How does a small helical protein grip a surface where greasy side chains sit among charged groups and exposed backbone? It has to cover the hydrophobic parts without leaving polar atoms stranded, cut off from water and without a partner. The surface here belongs to the small subunit of nitrite reductase [NAD(P)H] from Pseudomonadota.

Target sequence: MTAQLICKLNDIIPEGGVCALIEGKQVAVFRTKDDQLFAIDNFDPFSNASVLSRGLIGGTVIKTDLEDGSVKEQEVIYIASPIYKQRFDLATGQCLDDDSVKLDCYDVSLQGDQVMISLKDAIAA

The starting minibinder, 66 residues long: GDEDEFEEKAAQLIEEFQTKLLEEYGDKVIGPKNDDELIAQMMKVMPPEERPAAQELLNEFFRERQ

Computed backbone of the complex, before any changes:
């Protein structure tokens, strides 16, 4: 699978998203205020519609109790569905509001000002 | 309920017109930078007589979700 040029970085506003059609699949691509890029499925299984690119980017801290009694804190950047507001971890695709739901994530990078996406890591499909 | 029907109609409308824009215009990327731009693009592929009702529904949906 080959990385594809999708758009330029400035085609995606900071804190915003776009939808790309790649090999017949709708992929939501997000840009944070710090110019981090994330790519996930655009399909929202809770609303049964490909709308995640229209959601709101947010952040939260997840606390996990460890076996030694300490607490691990992780910052998570998520996308909240525009329909029913379920949140998906942009790095992993894991739904923060339902452990049984996980979206595919894709490799996204910059080459200069060009946003490149590869579907090579969609093994579960 | 009535609220679920409204949400599903809005979701289906958004998905339908995003798909049309991606396929009919041959662009790989559809990227309205905000909801007003998305709605405007959707109106372009909608029959004129349906535009006022769809505009009202989408305006209401995005106001409640913003």

All structures and binding effects here are computed predictions, with no experimental measurements behind them. Each step applies one or more swaps to the current lead, the best design so far, and they carry forward only if the variant comes out ahead. Residues belong to the binder unless marked as the target's.

## Step 1: Early in helix 1

What does E7->L do in the first helix?

Result: It comes out ahead in the prediction and becomes the current lead. The starting design has no reliable placement on the target, whereas L7 now grazes target I83. Leucine probably suits that hydrophobic neighbour better than a charged glutamate does.

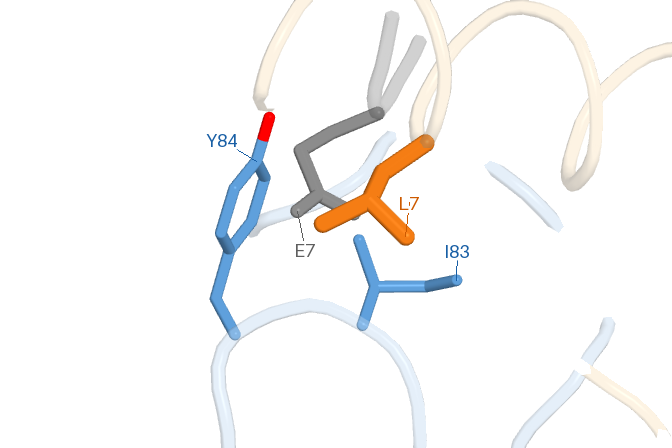
E7->L beside target I83 and Y84, with the old side chain gray, the new one orange and target residues blue. The close-ups each come from a single predicted structure, whose polar contacts are dashed; only those that persist from model to model count as bonds in the text.

## Step 2: The loop and helix 2

What happens with G31->L in the loop and D35->Q in helix 2?

Result: The pair comes out behind in the prediction. G31 brushed target G17 and V18, and D35 formed a salt bridge with target R54; the variant cannot be placed with confidence. Leucine's bulk, the lost charge or both could be responsible.

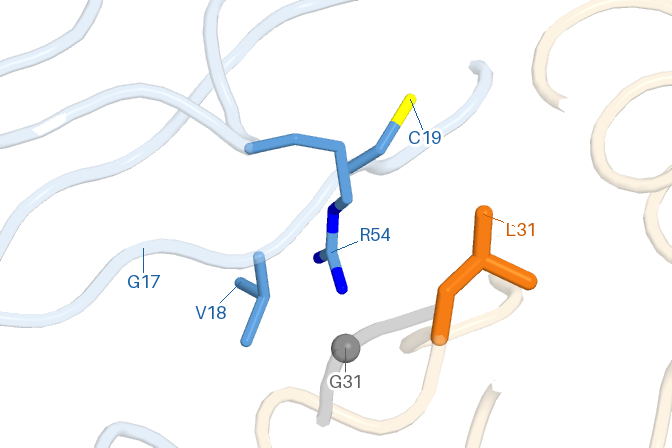
G31->L with target G17, V18, C19 and R54.

## Step 3: Helices 1 and 3

How do A11->E and L22->I in helix 1 fare with R65->V in helix 3?

Result: The prediction puts them far behind, with no dependable binding geometry. A11 rested on target I83, and L22 on target C19, A20 and Q26. R65 lay against target R54 and P82, hydrogen-bonding to the former's backbone. Valine cannot make that side-chain bond, and glutamate brings charge to a greasy spot, but the effects cannot be separated.

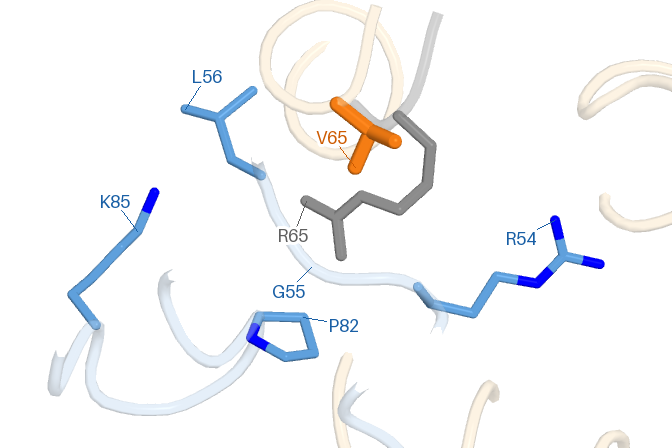
R65->V with target R54, G55, L56, P82 and K85.

## Step 4: Positions 30, 31 and 38

What about I30->V and G31->A in the loop, plus L38->F in helix 2?

Result: This design comes out far ahead in the prediction, and all three swaps stay. V30 preserves the backbone hydrogen bond to target C19. A31 settles against target V18 and F38 against target R54, where their predecessors only brushed. A methyl group may fill a small gap, and aromatic rings can lie well along arginine, though the credit belongs to the set.

Elsewhere, K28 pairs backbones with target L21, while Q12 and K33 hydrogen-bond to the backbone of target N48 and N10, respectively. E15 loses its bond to target S50, and V29 its contact with target C7.

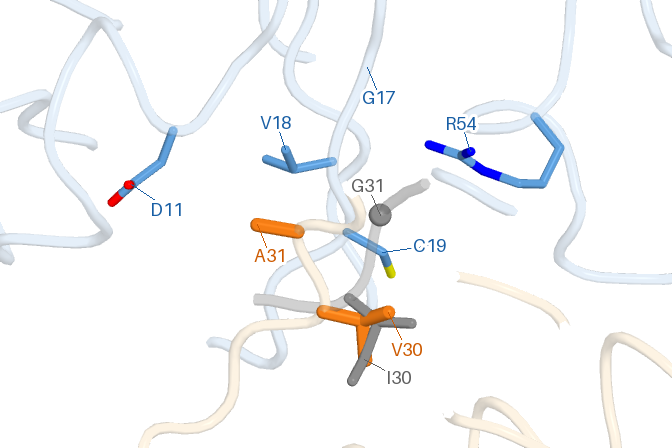
I30->V and G31->A with target D11, G17, V18, C19 and R54.

## Step 5: Histidine in the loop

How does the loop respond to V30->H?

Result: The variant falls far behind in the prediction. Its backbone bond to target C19 survives, so that contact doesn't explain the drop. K33 gains contact with target I13, but Q12 and K33 lose their bonds to the target backbone, suggesting that the larger, more polar histidine shifts the fit.

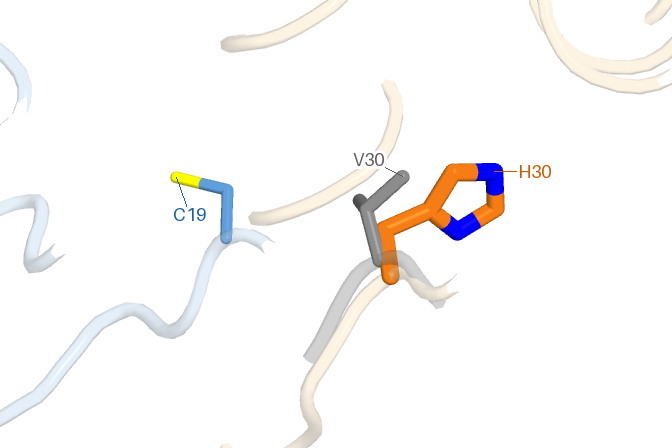
V30->H beside target C19.

## Step 6: Positions 38 and 65

What follows from F38->D in helix 2 and R65->Y in helix 3?

Result: Together they come out behind in the prediction. D38 stays against target R54 and adds a salt bridge. Y65 makes a backbone hydrogen bond to target K85, giving up arginine's bond to target R54 and contact with target L56. Helix 1 also gains contacts with target S50 and R54, yet the additions apparently fail to offset removing the ring, the arginine or both.

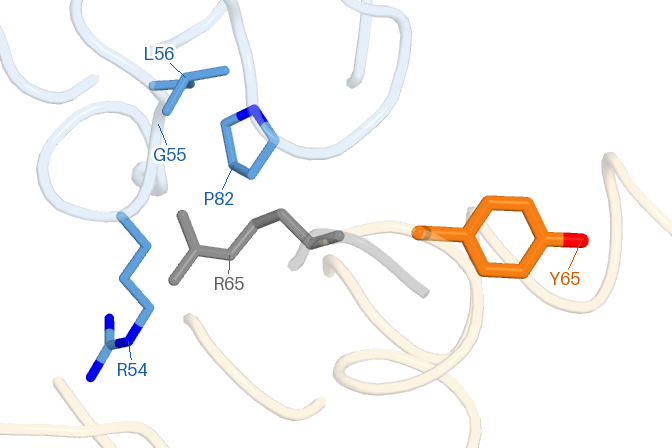
R65->Y with target R54, G55, L56 and P82.

## Step 7: Aspartate in the loop

Where does V29->D leave the design?

Result: Far behind in the prediction. Valine nestled against target I6 and A20, while aspartate only skims target C19. The flanking K28 and V30 lose their backbone pairing with target L21 and C19, and Q12 loses its bond to target N48. Valine's hydrophobic contact probably holds the loop along the target strand.

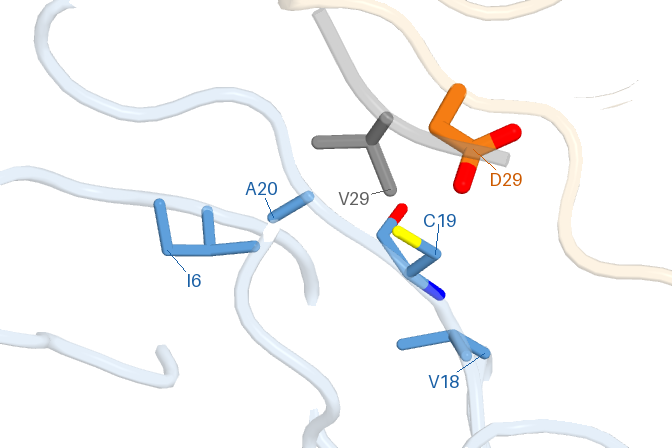
V29->D with target I6, V18, C19 and A20.

## Step 8: Positions 22 and 38

How does L22->F in helix 1 combine with F38->R in helix 2?

Result: The combination lands far behind in the prediction and has no trustworthy placement. L22 fitted against target C19, A20, L21 and Q26, where a rigid ring may be too large. F38 leaned on target R54, which another arginine could repel. Either might be enough.

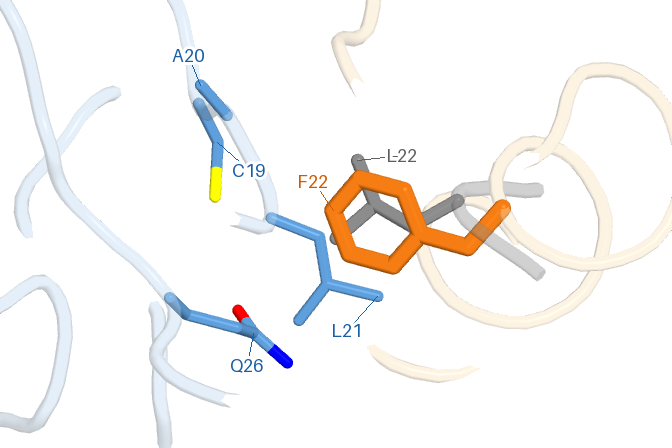
L22->F with target C19, A20, L21 and Q26.

## Step 9: Positions 33 and 62

What do K33->D in the loop and F62->Y in helix 3 change?

Result: In the prediction, they come out far behind. K33's hydrogen bond to the backbone of target N10 gives way to a faint contact with target I13, while either ring at 62 just grazes target R54. Suspicion falls on aspartate, which is short and cannot donate a side-chain hydrogen bond, but it is not tested alone.

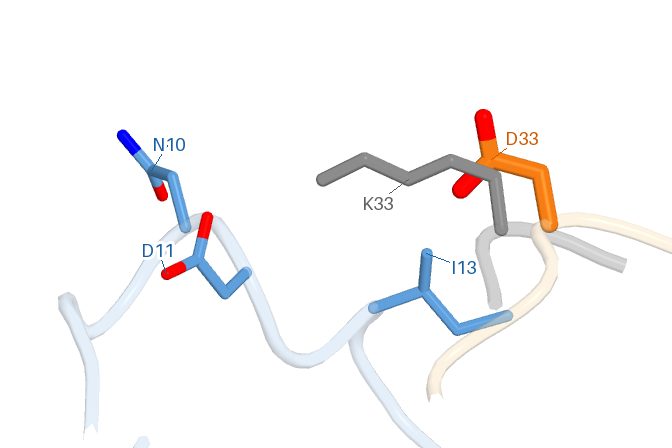
K33->D with target N10, D11 and I13.

## Step 10: Neighbours in helix 1

What if A11->W and Q12->L arrive together?

Result: The design comes out far behind in the prediction, and its position on the target becomes uncertain. Tryptophan may not fit where alanine met target I83, and leucine lacks the amide that let Q12 bond to the backbone of target N48.

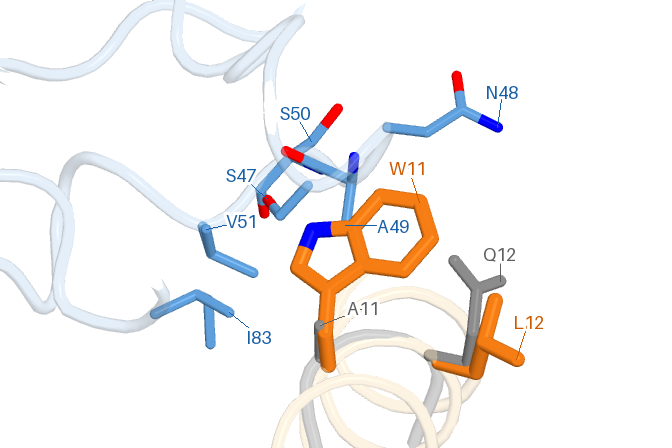
A11->W and Q12->L, laid onto the earlier design's pose, with target S47, N48, A49, S50, V51 and I83.

## Step 11: Two phenylalanines

How do F17->Y in helix 1 and F61->L in helix 3 compare with the current lead?

Result: They come out ahead in the prediction, and both are kept. Neither residue at 17 has lasting target contact. F61 covered target P82 and I83, whereas L61 meets only the latter. Meanwhile, L7 closes onto target I83 and K33 onto target I13. The smaller leucine may allow closer seating, although Y17 could contribute indirectly.

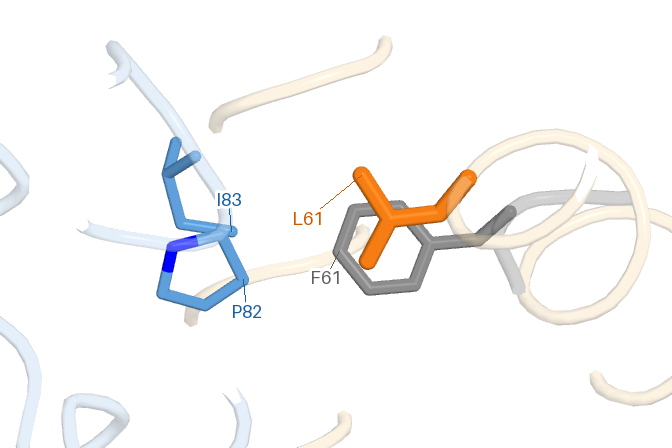
F61->L beside target P82 and I83.

## Step 12: Two charge reversals

What is the effect of E8->R in helix 1 and E64->R in helix 3?

Result: The prediction places this variant ahead, making it the current lead. Position 8 still only brushes target Y84, but 64, previously without a steady partner, makes a backbone hydrogen bond to target K85. D4 now hydrogen-bonds to target Y84, and R65 rests on target G55 and P82. The altered charge may help the helices settle, though neither swap is isolated.

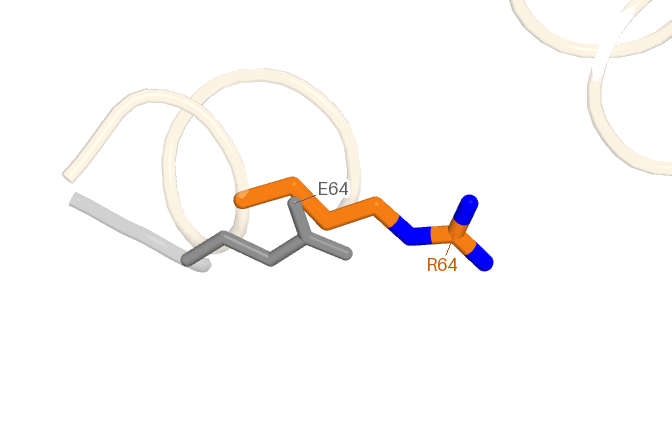
E64->R, with no target residue near enough to draw.

## Step 13: Serine in the loop

Does N34->S make a difference?

Result: It comes out about level in the prediction, so N34 stays. Neither side chain engages the target consistently, which probably explains the tolerance. A new contact between K33 and target D11 brings no clear advantage.

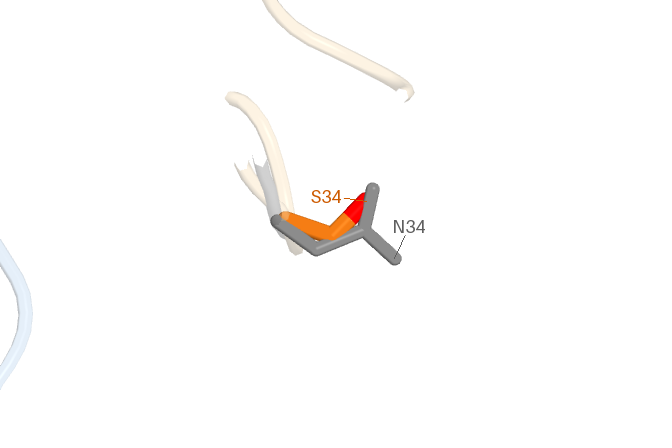
N34->S, with no target residue close enough to show.

## Step 14: Positions 15 and 37

What comes of E15->D in helix 1 with E37->H in helix 2?

Result: The prediction is roughly a tie, and the current lead stands. In that lead, E15 again hydrogen-bonds to the side chain of target S50. The shorter aspartate loses this bond but still reaches that residue's backbone and rests on target A49. Position 37 has no stable target contact either way, and K33 slips off target I13.

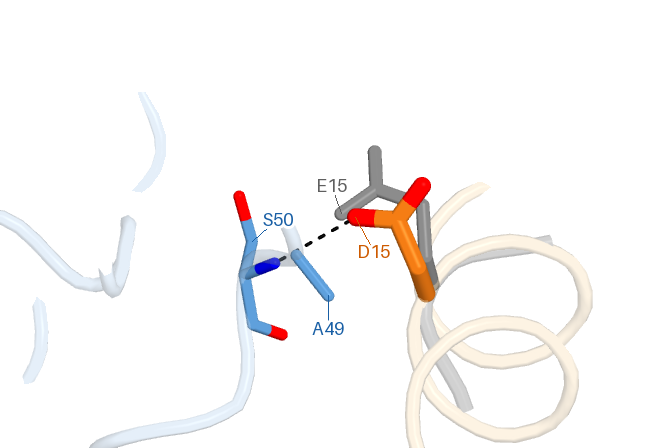
E15->D beside target A49 and S50.

## Step 15: Positions 15 and 40

And if E15->D is paired with A40->E in helix 2?

Result: The two designs are about even in the prediction, and neither swap is kept. D15 behaves as before at target A49 and S50. Position 40 has no persistent target partner as either residue, so the new charge may simply face water.

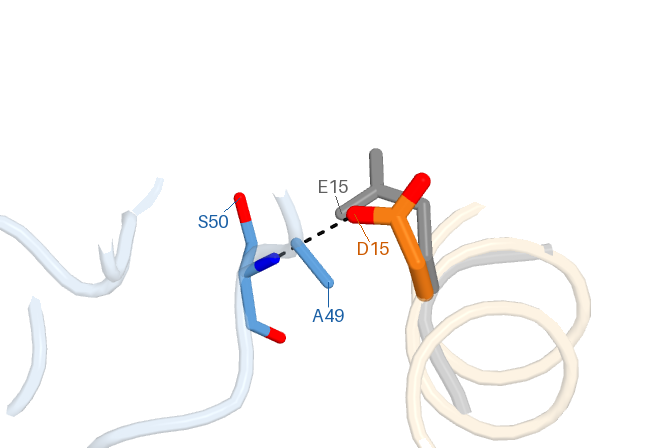
E15->D with target A49 and S50.

## Step 16: Position 15 alone

What does E15->D do by itself?

Result: It too comes out about level in the prediction, and E15 remains. Contact with target A49 and the bond to the backbone of target S50 persist, suggesting that the lost bond to the serine side chain adds little.

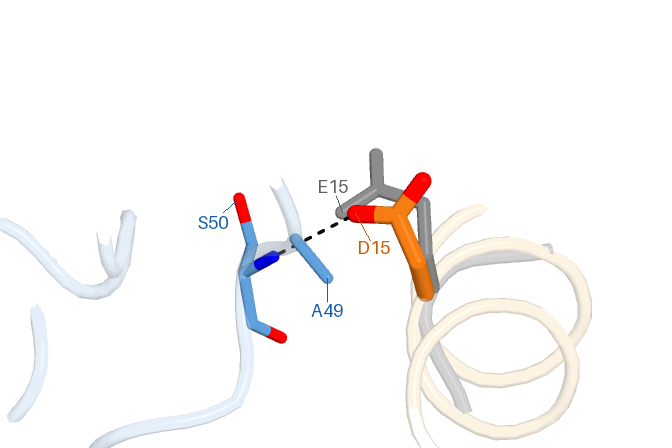
E15->D near target A49 and S50.

## What this target wants

The best design comes from step 12 and finishes far ahead of the start in the prediction, with a confidently modelled interface. It carries E7->L, E8->R, F17->Y, I30->V, G31->A, L38->F, F61->L and E64->R.

Final sequence: GDEDEFLRKAAQLIEEYQTKLLEEYGDKVVAPKNDDEFIAQMMKVMPPEERPAAQELLNELFRRRQ

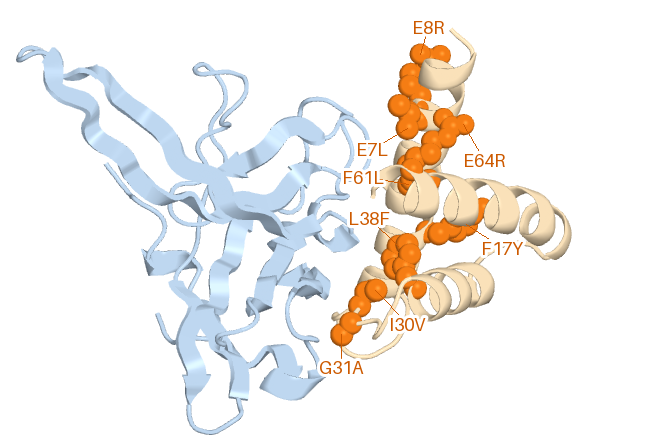
The final complex, with the target pale blue, the binder pale orange and side chains that differ from the start as orange spheres.

The predictions favor a loop lying along the target strand, with K28 and V30 pairing backbones with target L21 and C19. Compact hydrophobic side chains suit this stretch, including V29 against target I6 and A20, and A31 against target V18. Aspartate at 29 and histidine at 30 are the clearest things to avoid, since each was tested alone.

They also favor modest nonpolar residues around target I83 (L7, A11 and L61), leucine at 22 beside the strand, and aromatic rings against target R54 (F38 and F62). Long hydrogen-bond donors at 33 and 65 reach the target backbone, and either acidic residue serves at 15. Positions 34, 37 and 40 tolerate the swaps tried.

The warnings from combined swaps are less certain: the predictions lean against bulk or charge at 11, large side chains at 31, charge at 38, and replacing L22, K33 or R65.